The target is a NUDIX hydrolase from Bacteroidota.

Target sequence: MITTAGLLLIKDQKLLLAYSNNKKAYYLPGGKVDPGETTLEGLCREIKEELNLTLNPEWCTFYSHVQAMAYGEEPPRVMEQDCFLYPEVDGFEASAEIGDLKFFSTEEYAKEQIQVEGVKIIMDQLKRDGKMI

Starting minibinder sequence: MIEEKFREFVKKNLDLYKTFNPDNIENFAKYIFYEFLRKYGYKSSEFEFLFEPNEEKEDEYYVYAKKDGKLYKLKYIDKEFLEFLEEIRKRR

Predicted starting complex, target first:
Amino acid sequence: MITTAGLLLIKDQKLLLAYSNNKKAYYLPGGKVDPGETTLEGLCREIKEELNLTLNPEWCTFYSHVQAMAYGEEPPRVMEQDCFLYPEVDGFEASAEIGDLKFFSTEEYAKEQIQVEGVKIIMDQLKRDGKMI
Amino acid sequence: MIEEKFREFVKKNLDLYKTFNPDNIENFAKYIFYEFLRKYGYKSSEFEFLFEPNEEKEDEYYVYAKKDGKLYKLKYIDKEFLEFLEEIRKRR
């Protein structure tokens, strides 16, 4: 099982996703948590790398723990992901292996050629809770 | 033994509670539980997480770990504890 953390940044009721050049799909910004880190610590580290954004951990609110099959892993493995809400902020930018940043509605994401199971799960939860469309 | 380890984990890791989400207390308790399991090297599949409302006291909850049919009471979440968590969050 792979332990990961993901950022939930919502603007105009749409969720920020990051395109991974390596996996050729839009994912939640974030990634694998290193040994000895909490998932919040891993989130802050990954977001600085991917978005050049220094999170204030005190502004993070835990939202949901998601389990899904990890896309593109060999061999196939289950992923667990702690997802944290963060207030709307500006000034972040794609960095490292991130090829694009885009805000998605659920309808827009459903049109993607590759739809990551973990993203679909979290989007359904956010939509049910009225936090996105 | 898992009950005592969980209590010590909570005491030593109060910073985790700064991310408290009052809109879904069960999910937050589950998050703390998974952090505990990872800290002590337990696999997430070893224990079942159980979260049960106290039917006689509004907004109070039992948290258990279940393994091999046995329940281990990890924490009772009462209103005083929830108020404490809200206070920690307000210091942000």

Every structure and binding effect described here is a computed prediction, and nothing has been measured.

## Variant 1: position 35

The edit is glutamate 35 to asparagine, in the binder's second helix. Glu35 rests against target Thr38 and hydrogen bonds to the backbone and side chain of target Thr39, with its carboxylate near that of target Asp82.

The edit is expected to enhance affinity greatly. Asn35 keeps the threonine contacts with a neutral amide, so the gain probably reflects relief of charge repulsion in this pose. Binder Leu16 and Thr19 now reach target Leu40, although binder Arg38 loses its salt bridges to target Glu80 and Asp82. This variant becomes the template, the best design so far, on which further edits are made.

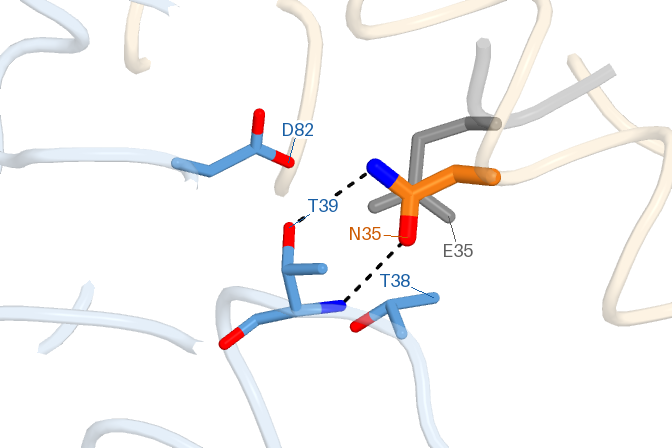
Glutamate 35 to asparagine, with the old side chain gray, the new one orange, and target Thr38, Thr39 and Asp82 blue. Throughout, dashed lines are the polar contacts of just the one model drawn; some don't hold up in repeat predictions, and the text doesn't count them.

## Variant 2: position 30

Lysine 30 to arginine replaces a second-helix residue that only grazes target His65.

The variant ranks better and becomes the template. Arg30 has no consistent partner, so its own contacts do not explain the gain. Elsewhere, binder Lys39 gains a salt bridge to target Glu41, and binder Asn27 leaves target Phe62.

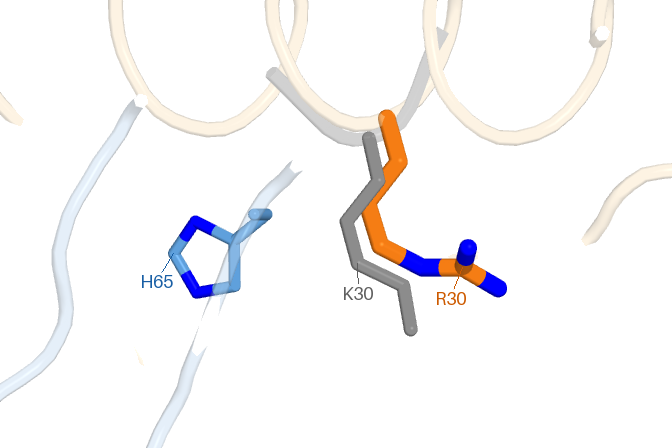
Lysine 30 to arginine, with target His65.

## Variant 3: positions 21, 39 and 92

The edits are asparagine 21 to threonine, lysine 39 to asparagine and arginine 92 to leucine. Loop residue Asn21 hydrogen bonds to the backbone of target Phe62, Lys39 in the second helix pairs with target Glu41, and the terminal Arg92 contacts the target from Glu58 to Thr61.

This is expected to be a much weaker binder, and it cannot be placed reliably on the target. Lost polar contacts are a plausible cause, but no single edit can be blamed.

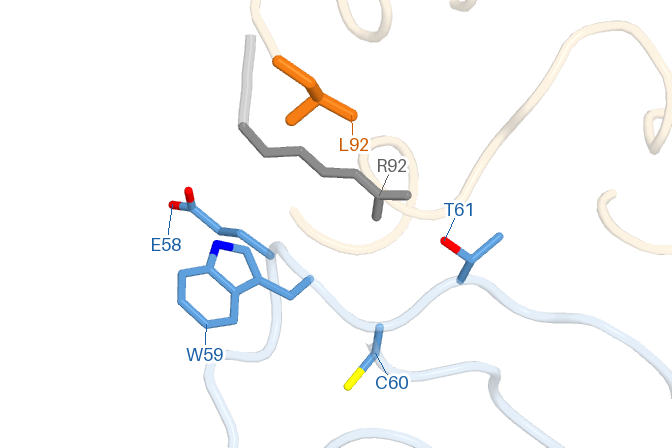
Arginine 92 to leucine, with target Glu58, Trp59, Cys60 and Thr61.

## Variant 4: position 22

Proline 22 to phenylalanine alters the loop between the binder's first and second helices, where Pro22 makes no lasting contact with the target.

The variant ranks far worse. The binder shifts, bringing Phe22 against target Phe62 and its Phe20 against target Leu40. Meanwhile, binder Leu16 leaves target Thr38 and Leu40, and binder Lys18 loses its salt bridge to target Glu58. With this edit alone, the new packing apparently fails to repay what the first helix gives up.

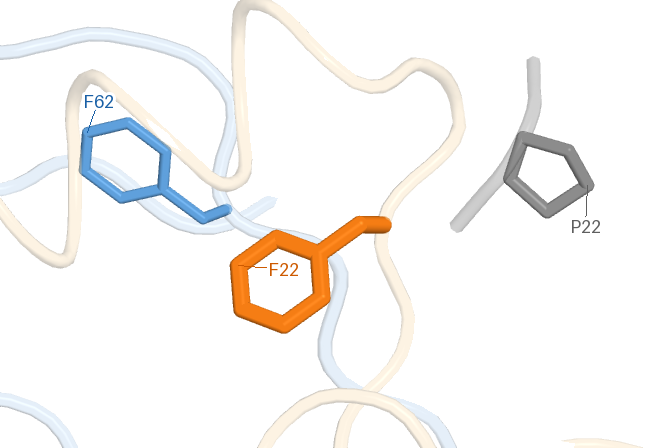
Proline 22 to phenylalanine, with target Phe62 and the old binder overlaid on the new pose.

## Variant 5: positions 19, 34 and 35

This variant combines threonine 19 to tyrosine, tyrosine 34 to valine and asparagine 35 to tyrosine. Thr19, in the first helix, nestles among target Leu40, Cys60, Thr61, Phe62 and Phe84, and its backbone hydrogen bonds to that of Phe62. Tyr34 has no regular partner in the template, while Asn35 engages target Thr38 and Thr39.

Together the edits are expected to reduce affinity sharply, and no dependable binding mode emerges. The new rings may crowd sites that held small residues, though their effects cannot be separated.

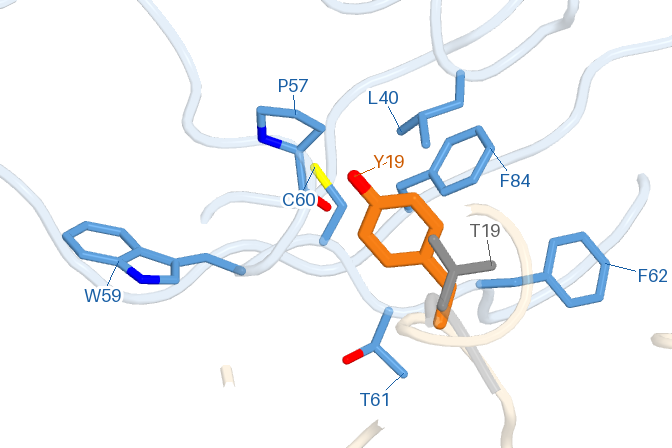
Threonine 19 to tyrosine, overlaid on the template's pose, with target residues including Leu40, Phe62 and Phe84.

## Variant 6: position 23

Aspartate 23 to leucine changes a loop residue that does not consistently touch the target.

The result ranks far worse, and its position on the target is uncertain. The contacts offer no explanation. Possibly aspartate supports the loop shape that this template uses.

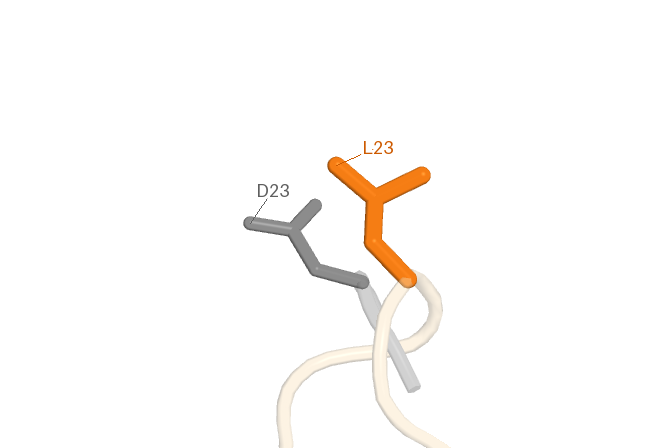
Aspartate 23 to leucine, overlaid on the template's pose, with no target residue near enough to draw.

## Variant 7: position 19

Threonine 19 to tryptophan replaces the small residue that sits against target Leu40, Phe62 and Phe84.

A much weaker binder is expected, with no well-defined complex. Although this patch is hydrophobic, an indole is probably too large to fit while the binder and target backbones remain hydrogen bonded.

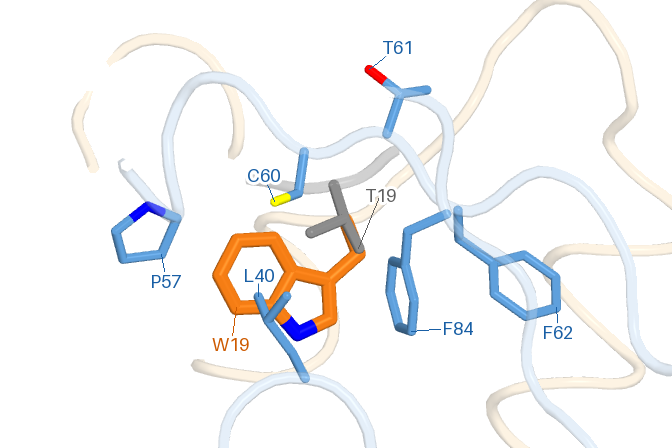
Threonine 19 to tryptophan, with target residues including Leu40, Phe62 and Phe84.

## Variant 8: positions 15, 16 and 28

The edits are aspartate 15 to arginine, leucine 16 to asparagine and phenylalanine 28 to tyrosine. In the first helix, Asp15 brushes target Leu40, and Leu16 lies against target Thr38 and Leu40. Phe28, in the second, meets target Phe62.

The combination ranks far worse. Arg15 and Tyr28 find no stable partner, Asn16 only skims the surface, and binder Thr19 loses target Leu40 and Cys60. Added polarity may loosen the hydrophobic contact, but the individual contributions are unknown.

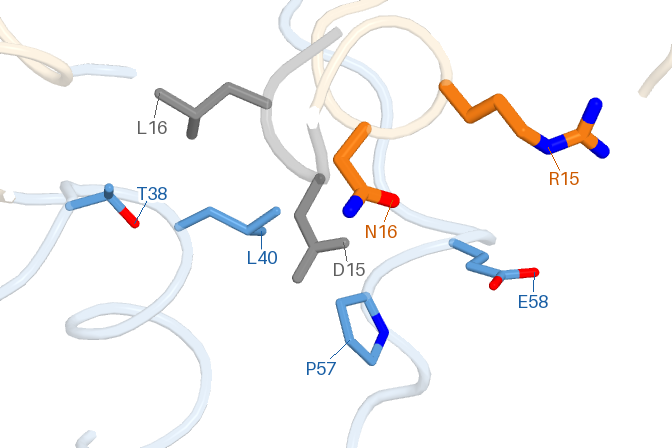
Leucine 16 to asparagine and aspartate 15 to arginine, with target Thr38, Leu40, Pro57 and Glu58.

## Variant 9: position 19

Threonine 19 to isoleucine exchanges one branched side chain for another at the contact with target Cys60, Thr61 and Phe62.

This is expected to reduce affinity greatly, and the binder has no reliable placement. Isoleucine is somewhat larger and lacks the hydroxyl, and either difference could matter in a close fit.

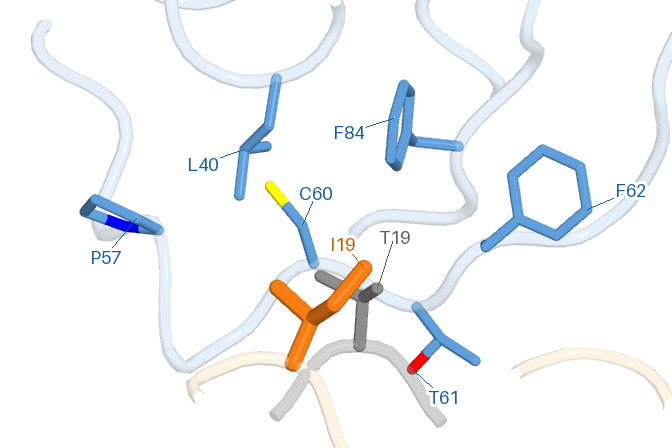
Threonine 19 to isoleucine, with target residues including Cys60, Thr61 and Phe62.

## Variant 10: position 21

The edit is asparagine 21 to phenylalanine. Asn21 lies against target Thr61 and hydrogen bonds to the backbone of target Phe62.

The variant ranks far worse and yields no trustworthy complex. An exposed strand backbone offers polar groups, and a phenyl ring probably leaves them unsatisfied.

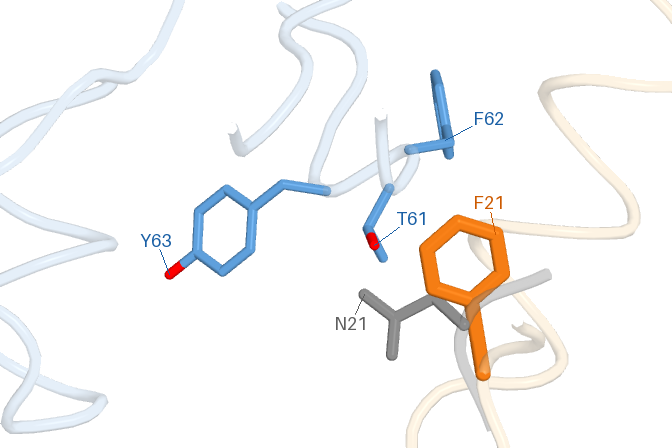
Asparagine 21 to phenylalanine, with target Thr61, Phe62 and Tyr63.

## Variant 11: position 19

Threonine 19 to methionine puts a flexible, unbranched chain where threonine meets target Leu40, Cys60 and Phe84.

The variant is expected to be a far weaker binder, and how it would dock is unclear. Flexibility does not appear to make up for extra length or the missing hydroxyl.

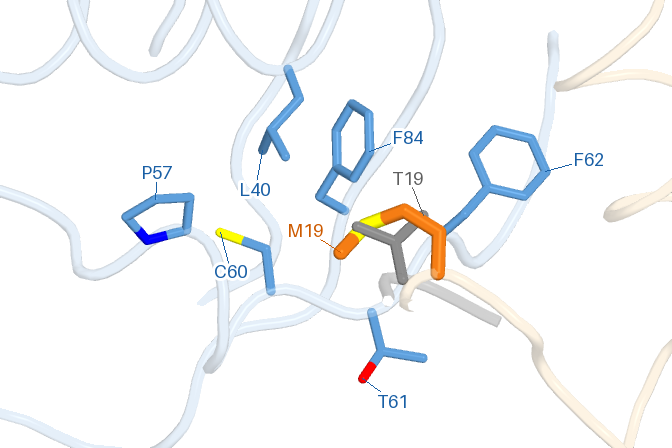
Threonine 19 to methionine, with target residues including Leu40, Cys60 and Phe84.

## Variant 12: positions 13, 28 and 92

Here the edits are asparagine 13 to methionine, phenylalanine 28 to tyrosine and arginine 92 to proline. Asn13, in the first helix, grazes target Thr38, and Phe28 touches target Phe62. Arg92 hydrogen bonds to target Thr61 and to the backbone of target Glu58 and Cys60.

This set ranks far worse. Met13 remains marginal, Tyr28 scarcely reaches target Phe62, and Pro92 keeps none of the arginine's contacts. Both the lost hydrogen bonds and the looser aromatic contact may contribute.

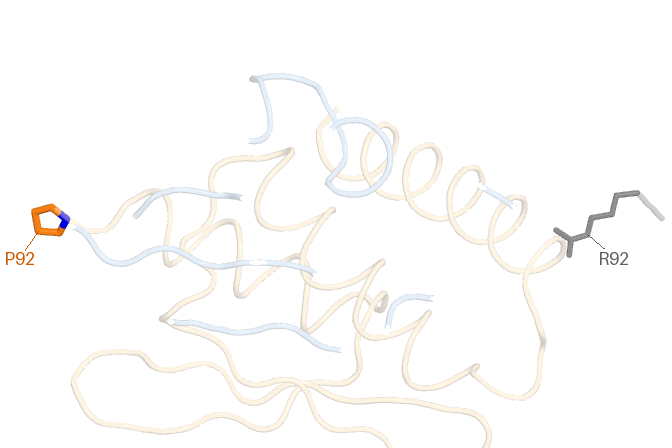
Arginine 92 to proline, with the old binder overlaid on the new pose and no target residue near enough to draw.

## Variant 13: position 35

Asparagine 35 to glutamine adds a methylene to the side chain that engages target Thr38 and Thr39.

The edit is expected to reduce affinity markedly. Gln35 still hydrogen bonds to Thr39 and adds a bond to target Asp82, but it no longer rests on Thr38. Binder Lys39 also loses target Gly36 and Glu41, and binder Leu16 loses target Leu40. The new bond seems to come at the expense of the surrounding fit.

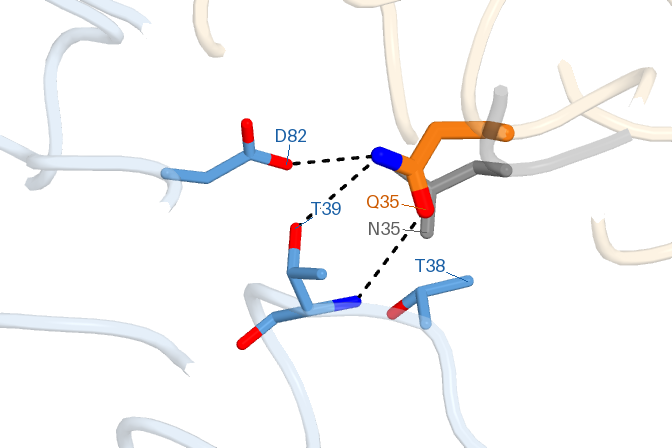
Asparagine 35 to glutamine, with target Thr38, Thr39 and Asp82.

## Variant 14: position 28

Phenylalanine 28 to isoleucine substitutes an aliphatic side chain for the ring that touches target Phe62.

The design ranks far worse, with no settled pose. Hydrophobicity alone seems insufficient, and the ring's reach and flat shape may support either the contact or the binder's own fold.

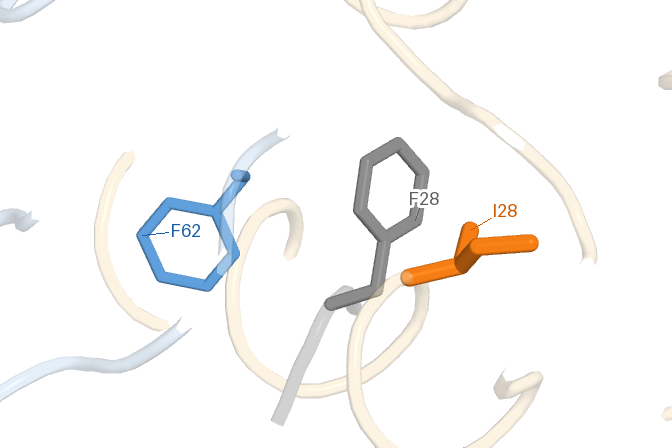
Phenylalanine 28 to isoleucine, with target Phe62.

## Variant 15: positions 19, 34 and 38

The edits are threonine 19 to tyrosine, tyrosine 34 to leucine and arginine 38 to leucine. Thr19 occupies the hydrophobic patch. In the second helix, Tyr34 has no persistent contact, and Arg38 lies against target Thr3 and Val33.

A far weaker binder is expected, and no convincing complex forms. Tyrosine at 19 is a suspect, given the single edits there, but the leucines may add to the loss.

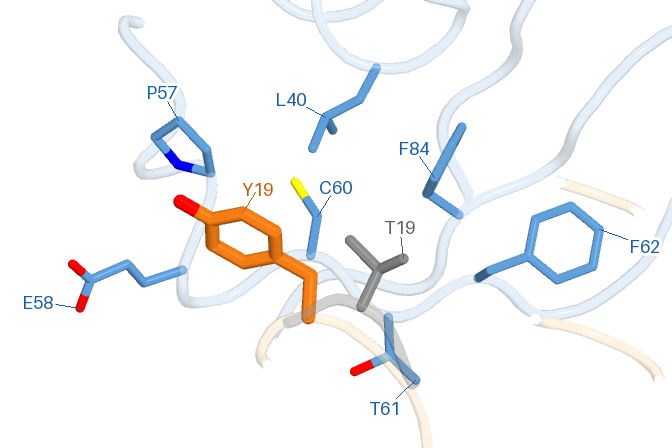
Threonine 19 to tyrosine, with target residues including Leu40, Cys60, Phe62 and Phe84.

## Variant 16: position 35

Asparagine 35 to threonine places a short, branched alcohol where the amide hydrogen bonds to target Thr39.

It ranks far worse. Thr35 holds neither target Thr38 nor Thr39, probably for lack of reach. Binder Arg38 regains its salt bridge to target Asp82, but the first helix loses contacts with target Leu40 and Glu58.

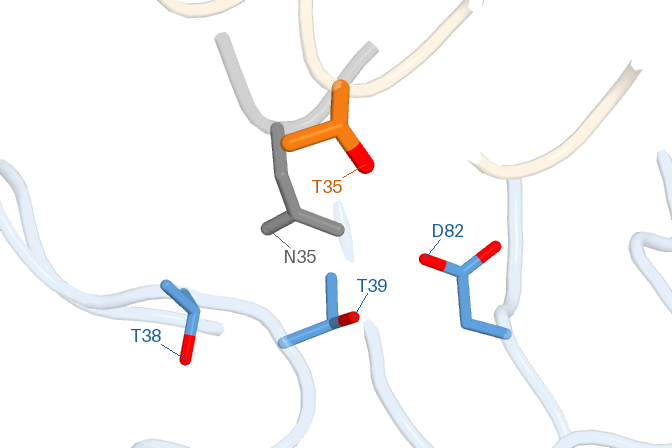
Asparagine 35 to threonine, with target Thr38, Thr39 and Asp82.

## Variant 17: position 34

Tyrosine 34 to isoleucine changes a second-helix residue with no sustained target contact in the template.

The edit is expected to reduce affinity substantially, even though Ile34 now touches target His65 and binder Asn27 returns to target Phe62. Binder Lys39 loses its salt bridge to target Glu41, but the contacts do not readily explain so large a drop.

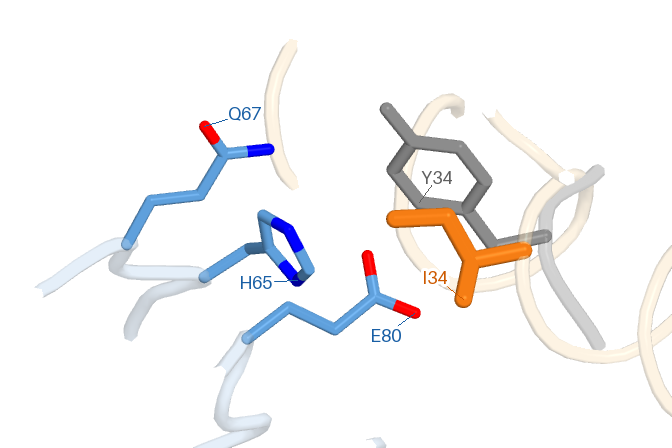
Tyrosine 34 to isoleucine, with target His65, Gln67 and Glu80.

## Variant 18: positions 22, 23 and 35

The template, still variant 2, receives proline 22 to phenylalanine, aspartate 23 to leucine and asparagine 35 to glutamate. Neither Pro22 nor Asp23 engages the target consistently, while Asn35 contacts target Thr38 and Thr39.

This variant is expected to be a stronger binder and becomes the template. In a shifted pose, Phe22 meets target Phe62, and Leu23 covers target Thr61 and Tyr63. Binder Phe20 settles against target Leu40, Cys60 and Phe84 as binder Leu16 and Lys18 let go. Glu35 keeps the threonine contacts, again close to target Asp82.

Each loop edit ranks far worse alone, so they may cooperate to support the new pose, with enough packing to outweigh the repulsion. The contribution of Glu35 is not isolated.

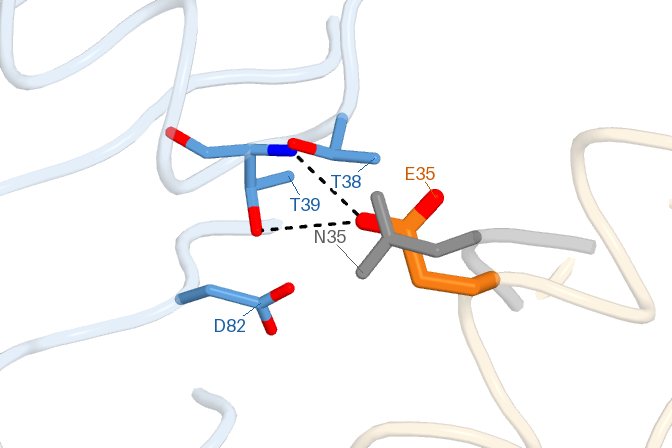
Asparagine 35 to glutamate, with target Thr38, Thr39 and Asp82.

## The final design

Variant 18 is the best overall. It ranks far better than the start, and its interface is predicted with confidence. It carries Phe22, Leu23 and Arg30, with position 35 back to the original glutamate.

Final sequence: MIEEKFREFVKKNLDLYKTFNFLNIENFARYIFYEFLRKYGYKSSEFEFLFEPNEEKEDEYYVYAKKDGKLYKLKYIDKEFLEFLEEIRKRR

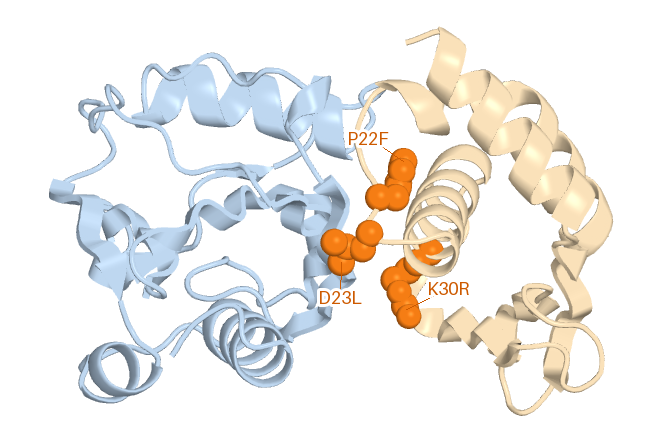
The final complex, with the target pale blue, the binder pale orange, and side chains that differ from the start shown as orange spheres.

## What the target favors

The predictions favor a binder that covers the hydrophobic patch of target Leu40, Cys60, Phe62 and Phe84 while hydrogen bonding to the adjacent backbone. In the final binder, Phe20 and Tyr31 supply aromatic cover, and the small, polar Asn21 bonds to the backbone of target Glu58, Cys60 and Phe62. Hydrophobic side chains at binder positions 22 and 23 extend the contact along the strand, but are favored only in the combined variant.

Around this patch, the favored contacts are polar. Binder Arg38 pairs with target Glu80 and Asp82, and binder Arg92 with target Glu58. Binder position 35 does best when it both touches target Thr38 and hydrogen bonds to Thr39. Asparagine is preferred in the earlier pose and glutamate serves in the final one, whereas glutamine and threonine rank poorly.

In the earlier pose, the predictions disfavor enlarging binder Thr19, putting a phenyl ring in place of Asn21, and replacing Phe28 or Tyr34 with isoleucine. They also warn against judging an edit by its own new contact, which can come with a poorer fit elsewhere.